# Mutating a minibinder against a MerR family regulator

The target is a MerR family transcriptional regulator from Deinococci, possibly a single domain of it.

Target sequence: MPYTIGELARAFGLSPDALRYYERLGLLAPSGRSPGGVRLYGEEAFRRLRFIKEAQAAGLKLEDIAWILRAVEEGHPPCRHVREALAKRLAEVRRRLRELQALEAALAERLAYAEAHPDPACDGRDRCVYLDPLDPGARSRV

Starting binder sequence: SDAEELARIAFGLLLDGHSEDDVKRAIRLLAKDVNPSGTYSDDDIEAMYNYFVSKVNAGDIDIDAAVRFVERIVNR

Modelled complex:
Amino acid sequence: MPYTIGELARAFGLSPDALRYYERLGLLAPSGRSPGGVRLYGEEAFRRLRFIKEAQAAGLKLEDIAWILRAVEEGHPPCRHVREALAKRLAEVRRRLRELQALEAALAERLAYAEAHPDPACDGRDRCVYLDPLDPGARSRV
Amino acid sequence: SDAEELARIAFGLLLDGHSEDDVKRAIRLLAKDVNPSGTYSDDDIEAMYNYFVSKVNAGDIDIDAAVRFVERIVNR
């Protein structure tokens, strides 16, 4: 029934080194020790690790997972905290998506220019006309 | 060594699918173990993160090489 940390990692297909880090963060704790003094982990650690793995797969960060598990330890059901953590992650992902979309647009514009102007007067040293500042254009001209 | 532990934990977190933020937080925390008097810019953490990611993506995890890379940044 009780597991060493290596047995616990193997049961979940996870890196033992990652589980040592979870323990350093207080996300896992032993339930006891063997007669030889080896830390042993029981059903509570198993449930926590299952939750950690599920939350990671859903896109939550360890910081948020720790916050949720602390609330559970204090007797609170997790659903409100999970909802808040998911909302935070979604907002962050949406912000990064907007940044990547802007980068995509800029790269596409530079490439279109380069393909239309294949023979630049370039000496190949430390300047290339394809990298000149983009002209935001005369859009919305009346 | 503390640099070895840093490298092993960073690789382990990456292999288990942890986010960039989780891995970077771990790197920053564990770098203080390697050099407690050191200060680390975001660029230092980024450099180590990018190194580990590149080695995982290439399937070329070499702990000794990673230790040397970490020590070069953390002790400089």

All structures and binding outcomes here are computed, not measured.

## Design 1

Problem: Binder loop residue I61 has no steady target contact. Explain whether I to R at position 61 gains or loses predicted affinity compared with the starting binder, our first reference.

Solution: It gains predicted affinity and becomes the reference. R61 makes no steady contact either, so the contacts leave the gain unexplained.

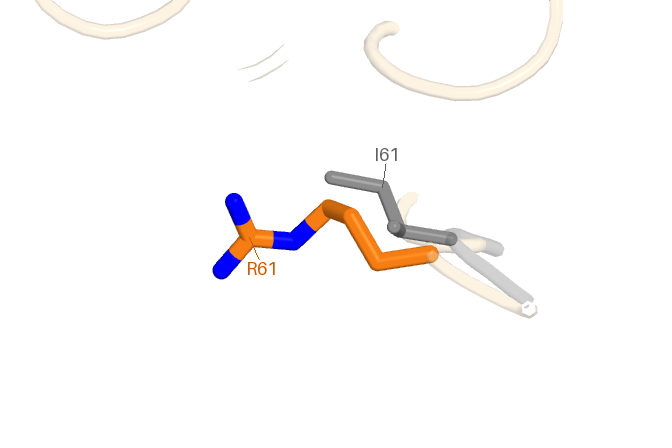
I to R at position 61, with the old side chain gray and the new one orange; target residues, blue in other close-ups, are too distant to appear. Each close-up shows one of several predicted models, with close polar atoms joined by dashes; the description keeps to bonds found in a majority of the models.

## Design 2

Problem: In binder helix 2, D22 rests against target L62 and hydrogen-bonds to its backbone. Could D to V at position 22 cost the binder some grip?

Solution: Yes, the predicted grip loosens greatly, and no reliable bound structure emerges. Valine's side chain cannot hydrogen-bond, which may be why.

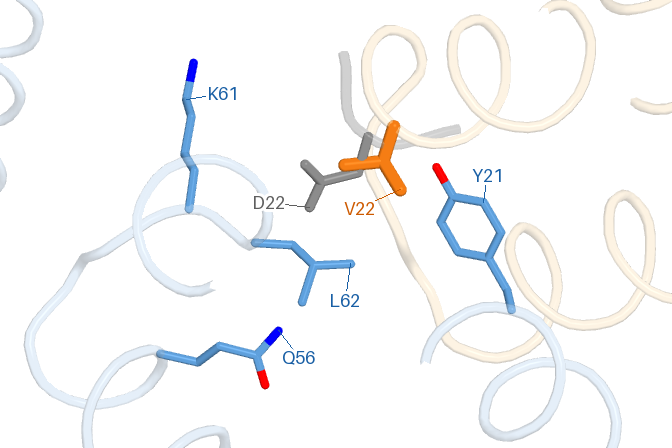
D to V at position 22, with target Y21, Q56, K61 and L62.

## Design 3

Problem: D16, in binder helix 1, touches target L14 and S15, hydrogen-bonding to the serine's side chain and backbone. How does D to Q at position 16 stack up against the reference?

Solution: Predicted binding is roughly level, so D16 stays. Glutamine keeps the L14 contact and S15 backbone bond, and its hydrogen bonds with target Y22 and Q56 may offset what it loses at S15.

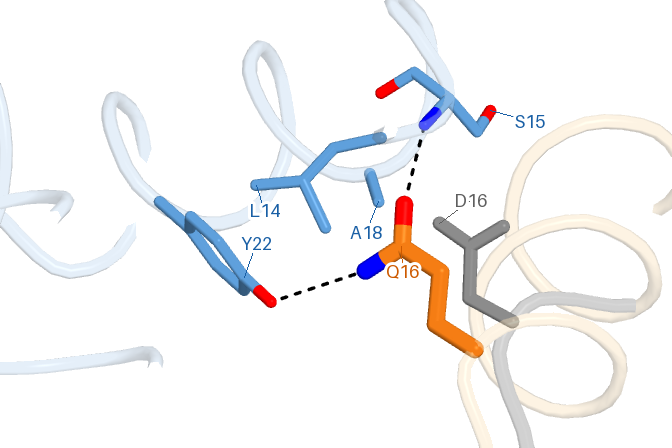
D to Q at position 16, with target L14, S15, A18 and Y22.

## Design 4

Problem: A26, in binder helix 2, sits against target Y21. Does A to V at position 26 lose affinity?

Solution: Yes, predicted affinity falls sharply, and the complex cannot be modelled with confidence. The space beside the tyrosine is probably too tight for a branched side chain.

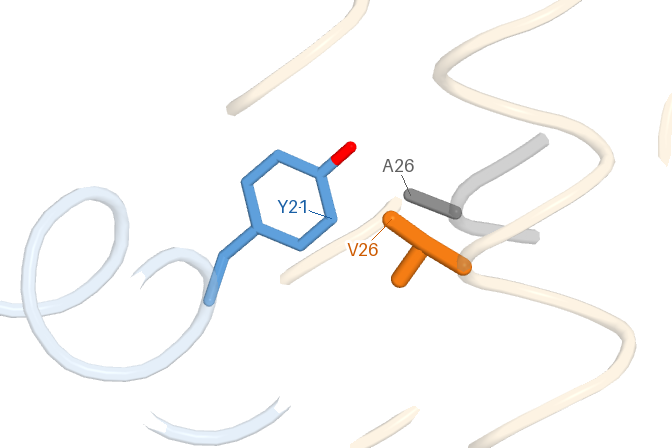
A to V at position 26, with target Y21.

## Design 5

Problem: D33, in binder helix 2, forms a salt bridge with target R24. Is D to S at position 33 likely to strengthen binding?

Solution: No, it is predicted to weaken it. Serine hydrogen-bonds to R24, while binder E5 takes up a salt bridge to it and L30 replaces L29 against it. These shifts apparently cannot make up for the missing charge.

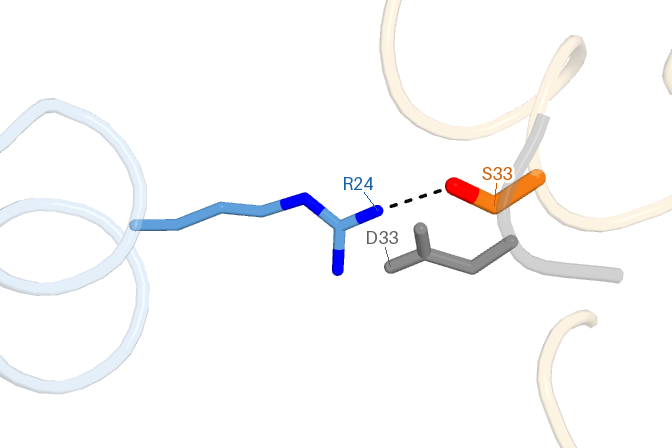
D to S at position 33, with target R24.

## Design 6

Problem: D21, in binder helix 2, lies near the like-charged target E63. How does D to E at position 21 affect recognition of the target?

Solution: Predicted recognition looks essentially the same, so D21 stays. Glutamate reaches target K61 but lies near both E63 and E92, so packing and repulsion may cancel.

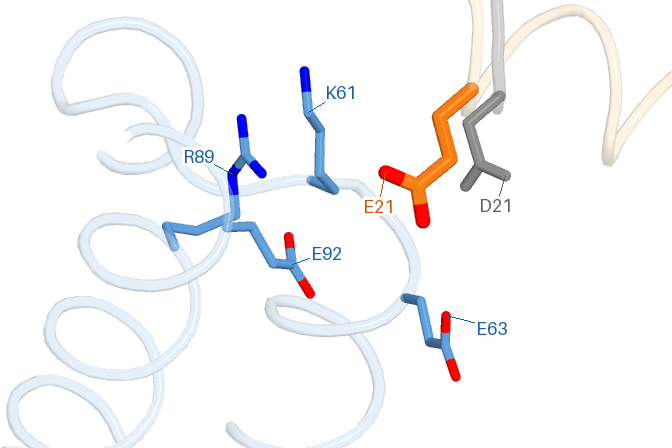
D to E at position 21, with target K61, E63, R89 and E92.

## Design 7

Problem: G12, in binder helix 1, only grazes target S15. Explain whether G to A at position 12 gains or loses affinity.

Solution: It gains predicted affinity and becomes the reference. The added methyl group meets target D17, plausibly filling a small gap. Alanine also favors helices more than glycine does.

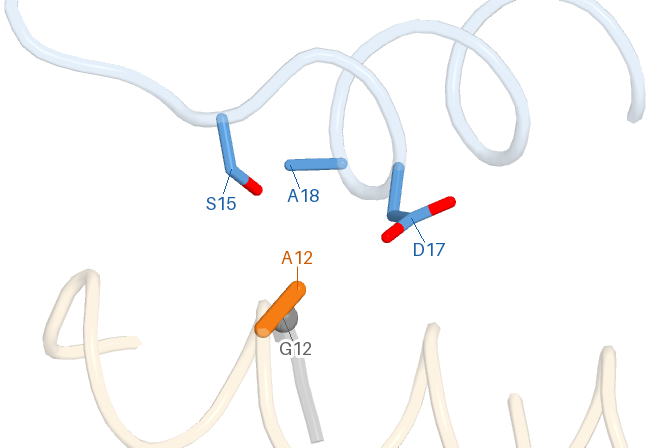
G to A at position 12, with target S15, D17 and A18.

## Design 8

Problem: Binder D33 still pairs with target R24. Could D to Q at position 33 cost some grip?

Solution: Yes, the modelled grip loosens. Glutamine hydrogen-bonds to R24, which again pairs with binder E5 and loses touch with L29. Two neutral replacements of different lengths now suggest that the negative charge matters.

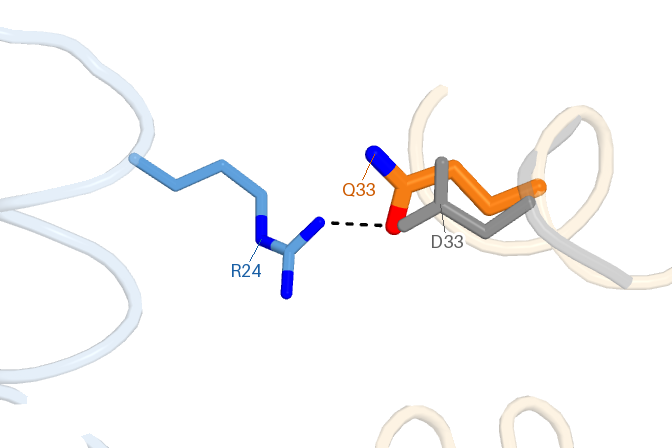
D to Q at position 33, with target R24.

## Design 9

Problem: Binder D22 holds the backbone of target L62. How does D to H at position 22 compare with the reference?

Solution: It falls far behind in predicted binding, with no trustworthy placement on the target. Histidine can hydrogen-bond, but its ring probably cannot reproduce aspartate's compact fit.

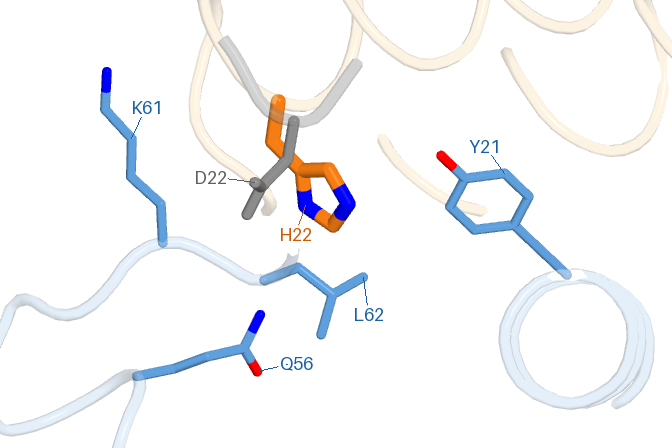
D to H at position 22, with target Y21, Q56, K61 and L62.

## Design 10

Problem: R25, in binder helix 2, forms a salt bridge with target E63. Does R to Q at position 25 lose affinity?

Solution: No, it gains predicted affinity and becomes the reference. Glutamine lies against E63, binder D21 switches its salt bridge from target K61 to R89, and binder H18 leaves target L62. Removing a positive charge may let the acidic D21 find a better partner.

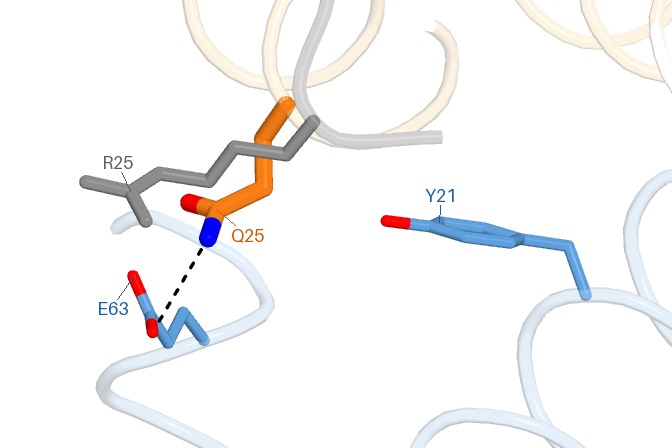
R to Q at position 25, with target Y21 and E63.

## Design 11

Problem: Binder A12 touches target D17. Is A to V at position 12 likely to strengthen binding?

Solution: No, the prediction is weaker binding. Valine touches target S15 as well as D17, but its branches may crowd this polar spot, and it suits a helix less well.

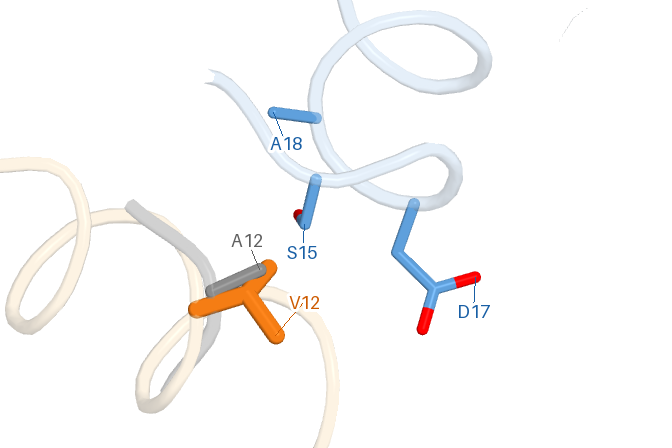
A to V at position 12, with target S15, D17 and A18.

## Design 12

Problem: L29, in binder helix 2, leans on target R24. What does L to T at position 29 do to recognition?

Solution: Computed recognition hardly changes, so L29 stays. Threonine keeps the contact and binder L30 joins it against R24, suggesting that leucine's full bulk is dispensable.

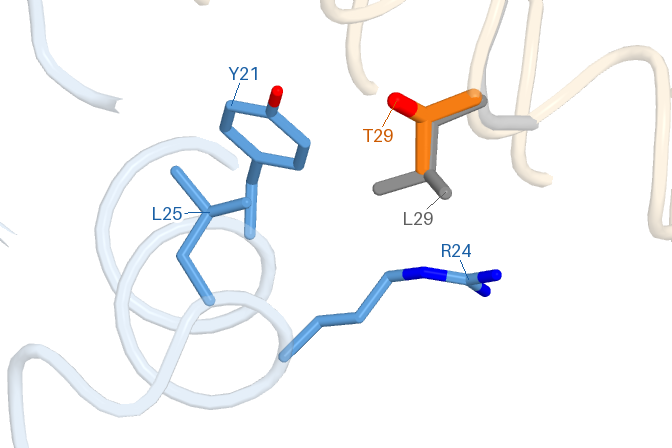
L to T at position 29, with target Y21, R24 and L25.

## Design 13

Problem: The reference now carries A12 and Q25, and its D22 still bonds to target L62's backbone. Explain whether D to V at position 22 gains or loses affinity in this setting.

Solution: It loses a great deal of predicted affinity. Valine touches L62 without the hydrogen bond, and binder D21 loses both its contact with target K61 and a salt bridge to R96. D22 seems to anchor its neighbor too.

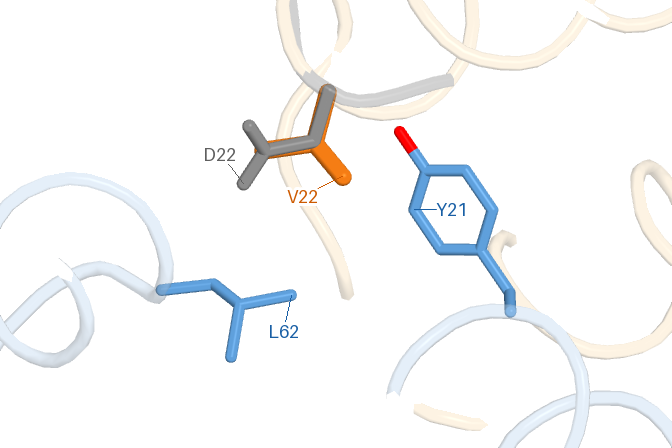
D to V at position 22, with the old binder overlaid on the new pose, beside target Y21 and L62.

## Design 14

Problem: Binder A12 rests on target D17. Could A to F at position 12 cost some grip?

Solution: Yes, the predicted grip is far looser. Phenylalanine only brushes target L14 and S15. Binder L13 loses target A18 and binder D21 loses R89, although H18 gains Q56 and L62 on the target. The ring probably does not fit and shifts the binder.

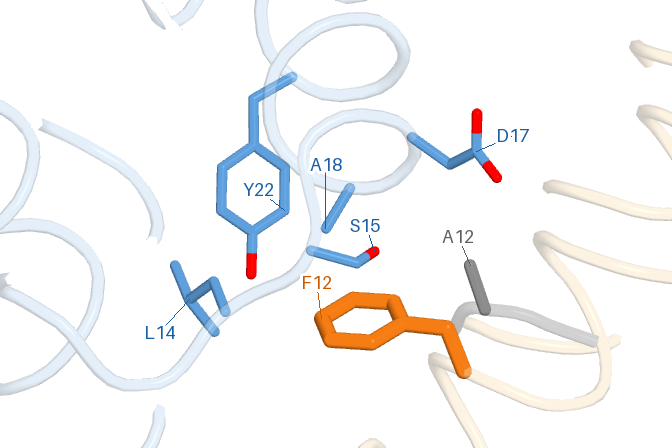
A to F at position 12, with target L14, S15, D17, A18 and Y22.

## Design 15

Problem: L30, in binder helix 2, just skims target Y21 and R24. How does L to Y at position 30 stack up?

Solution: Roughly level in modelled binding, so L30 stays. Tyrosine sits more fully against both residues, but the added contact brings no evident benefit.

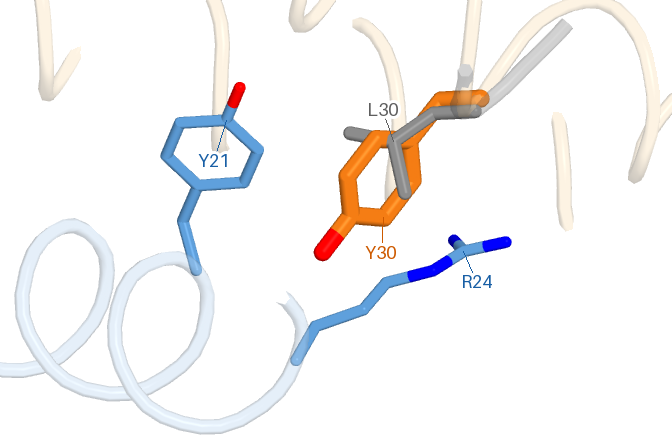
L to Y at position 30, with target Y21 and R24.

## Design 16

Problem: Binder Q25 lies against target E63. Does Q to F at position 25 lose affinity?

Solution: No, predicted affinity is preserved, and Q25 stays. Phenylalanine also touches E63. Since such different neutral residues fare alike, the earlier gain may have come mainly from removing arginine.

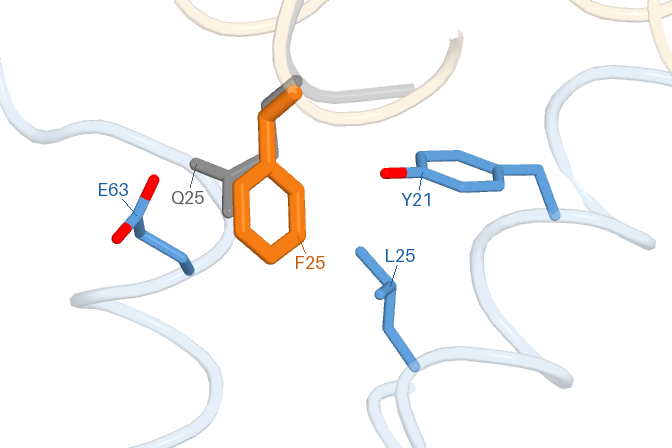
Q to F at position 25, with target Y21, L25 and E63.

## Design 17

Problem: Binder A12 sets its methyl group against target D17. Is A to M at position 12 likely to strengthen binding?

Solution: No, weaker binding is predicted. Methionine touches target S15 and D17, as valine did. It is flexible and suits helices, so size is the likeliest problem shared by the larger residues tried here.

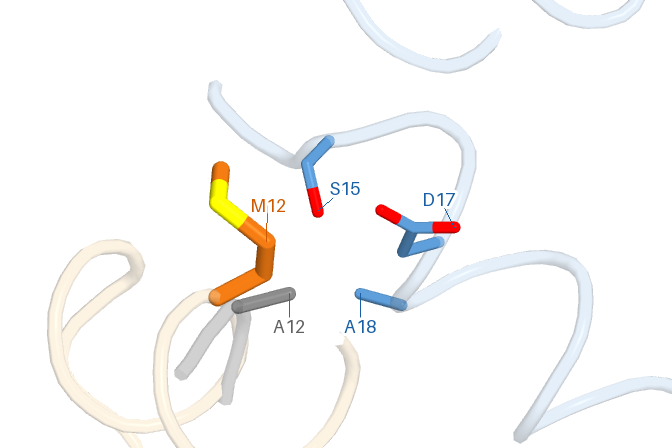
A to M at position 12, with target S15, D17 and A18.

## What the target wants

The best binder is design 10, which combines I to R at position 61, G to A at position 12 and R to Q at position 25. Its complex is confidently modelled, and its predicted binding is far better than the starting binder's.

Final binder sequence: SDAEELARIAFALLLDGHSEDDVKQAIRLLAKDVNPSGTYSDDDIEAMYNYFVSKVNAGDRDIDAAVRFVERIVNR

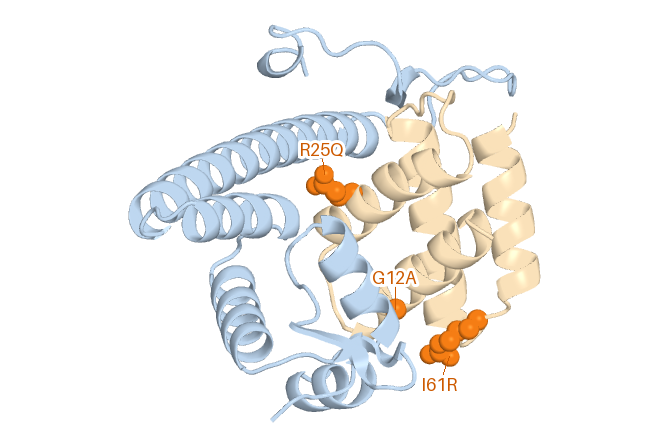
The final complex, with the target pale blue, the binder pale orange and the mutated side chains as orange spheres.

The predictions favor aspartate at binder position 22, bonded to target L62's backbone, and a negative charge at 33, facing target R24. They favor alanine at 12 and 26, against target D17 and Y21. Larger residues there, valine or histidine at 22, and neutral residues at 33 are best avoided.

At binder position 25 they prefer a neutral side chain to arginine, with acidic D21 nearby pairing with target R89 and R96. Arginine is favored at 61 for reasons the contacts do not reveal. Positions 16, 21, 29 and 30 each tolerate the one alternative tried.

Binder I9 and L13 provide hydrophobic contact with target Y21, and H18 hydrogen-bonds to target Y22. These are part of the modelled interface, but no mutation tests their importance.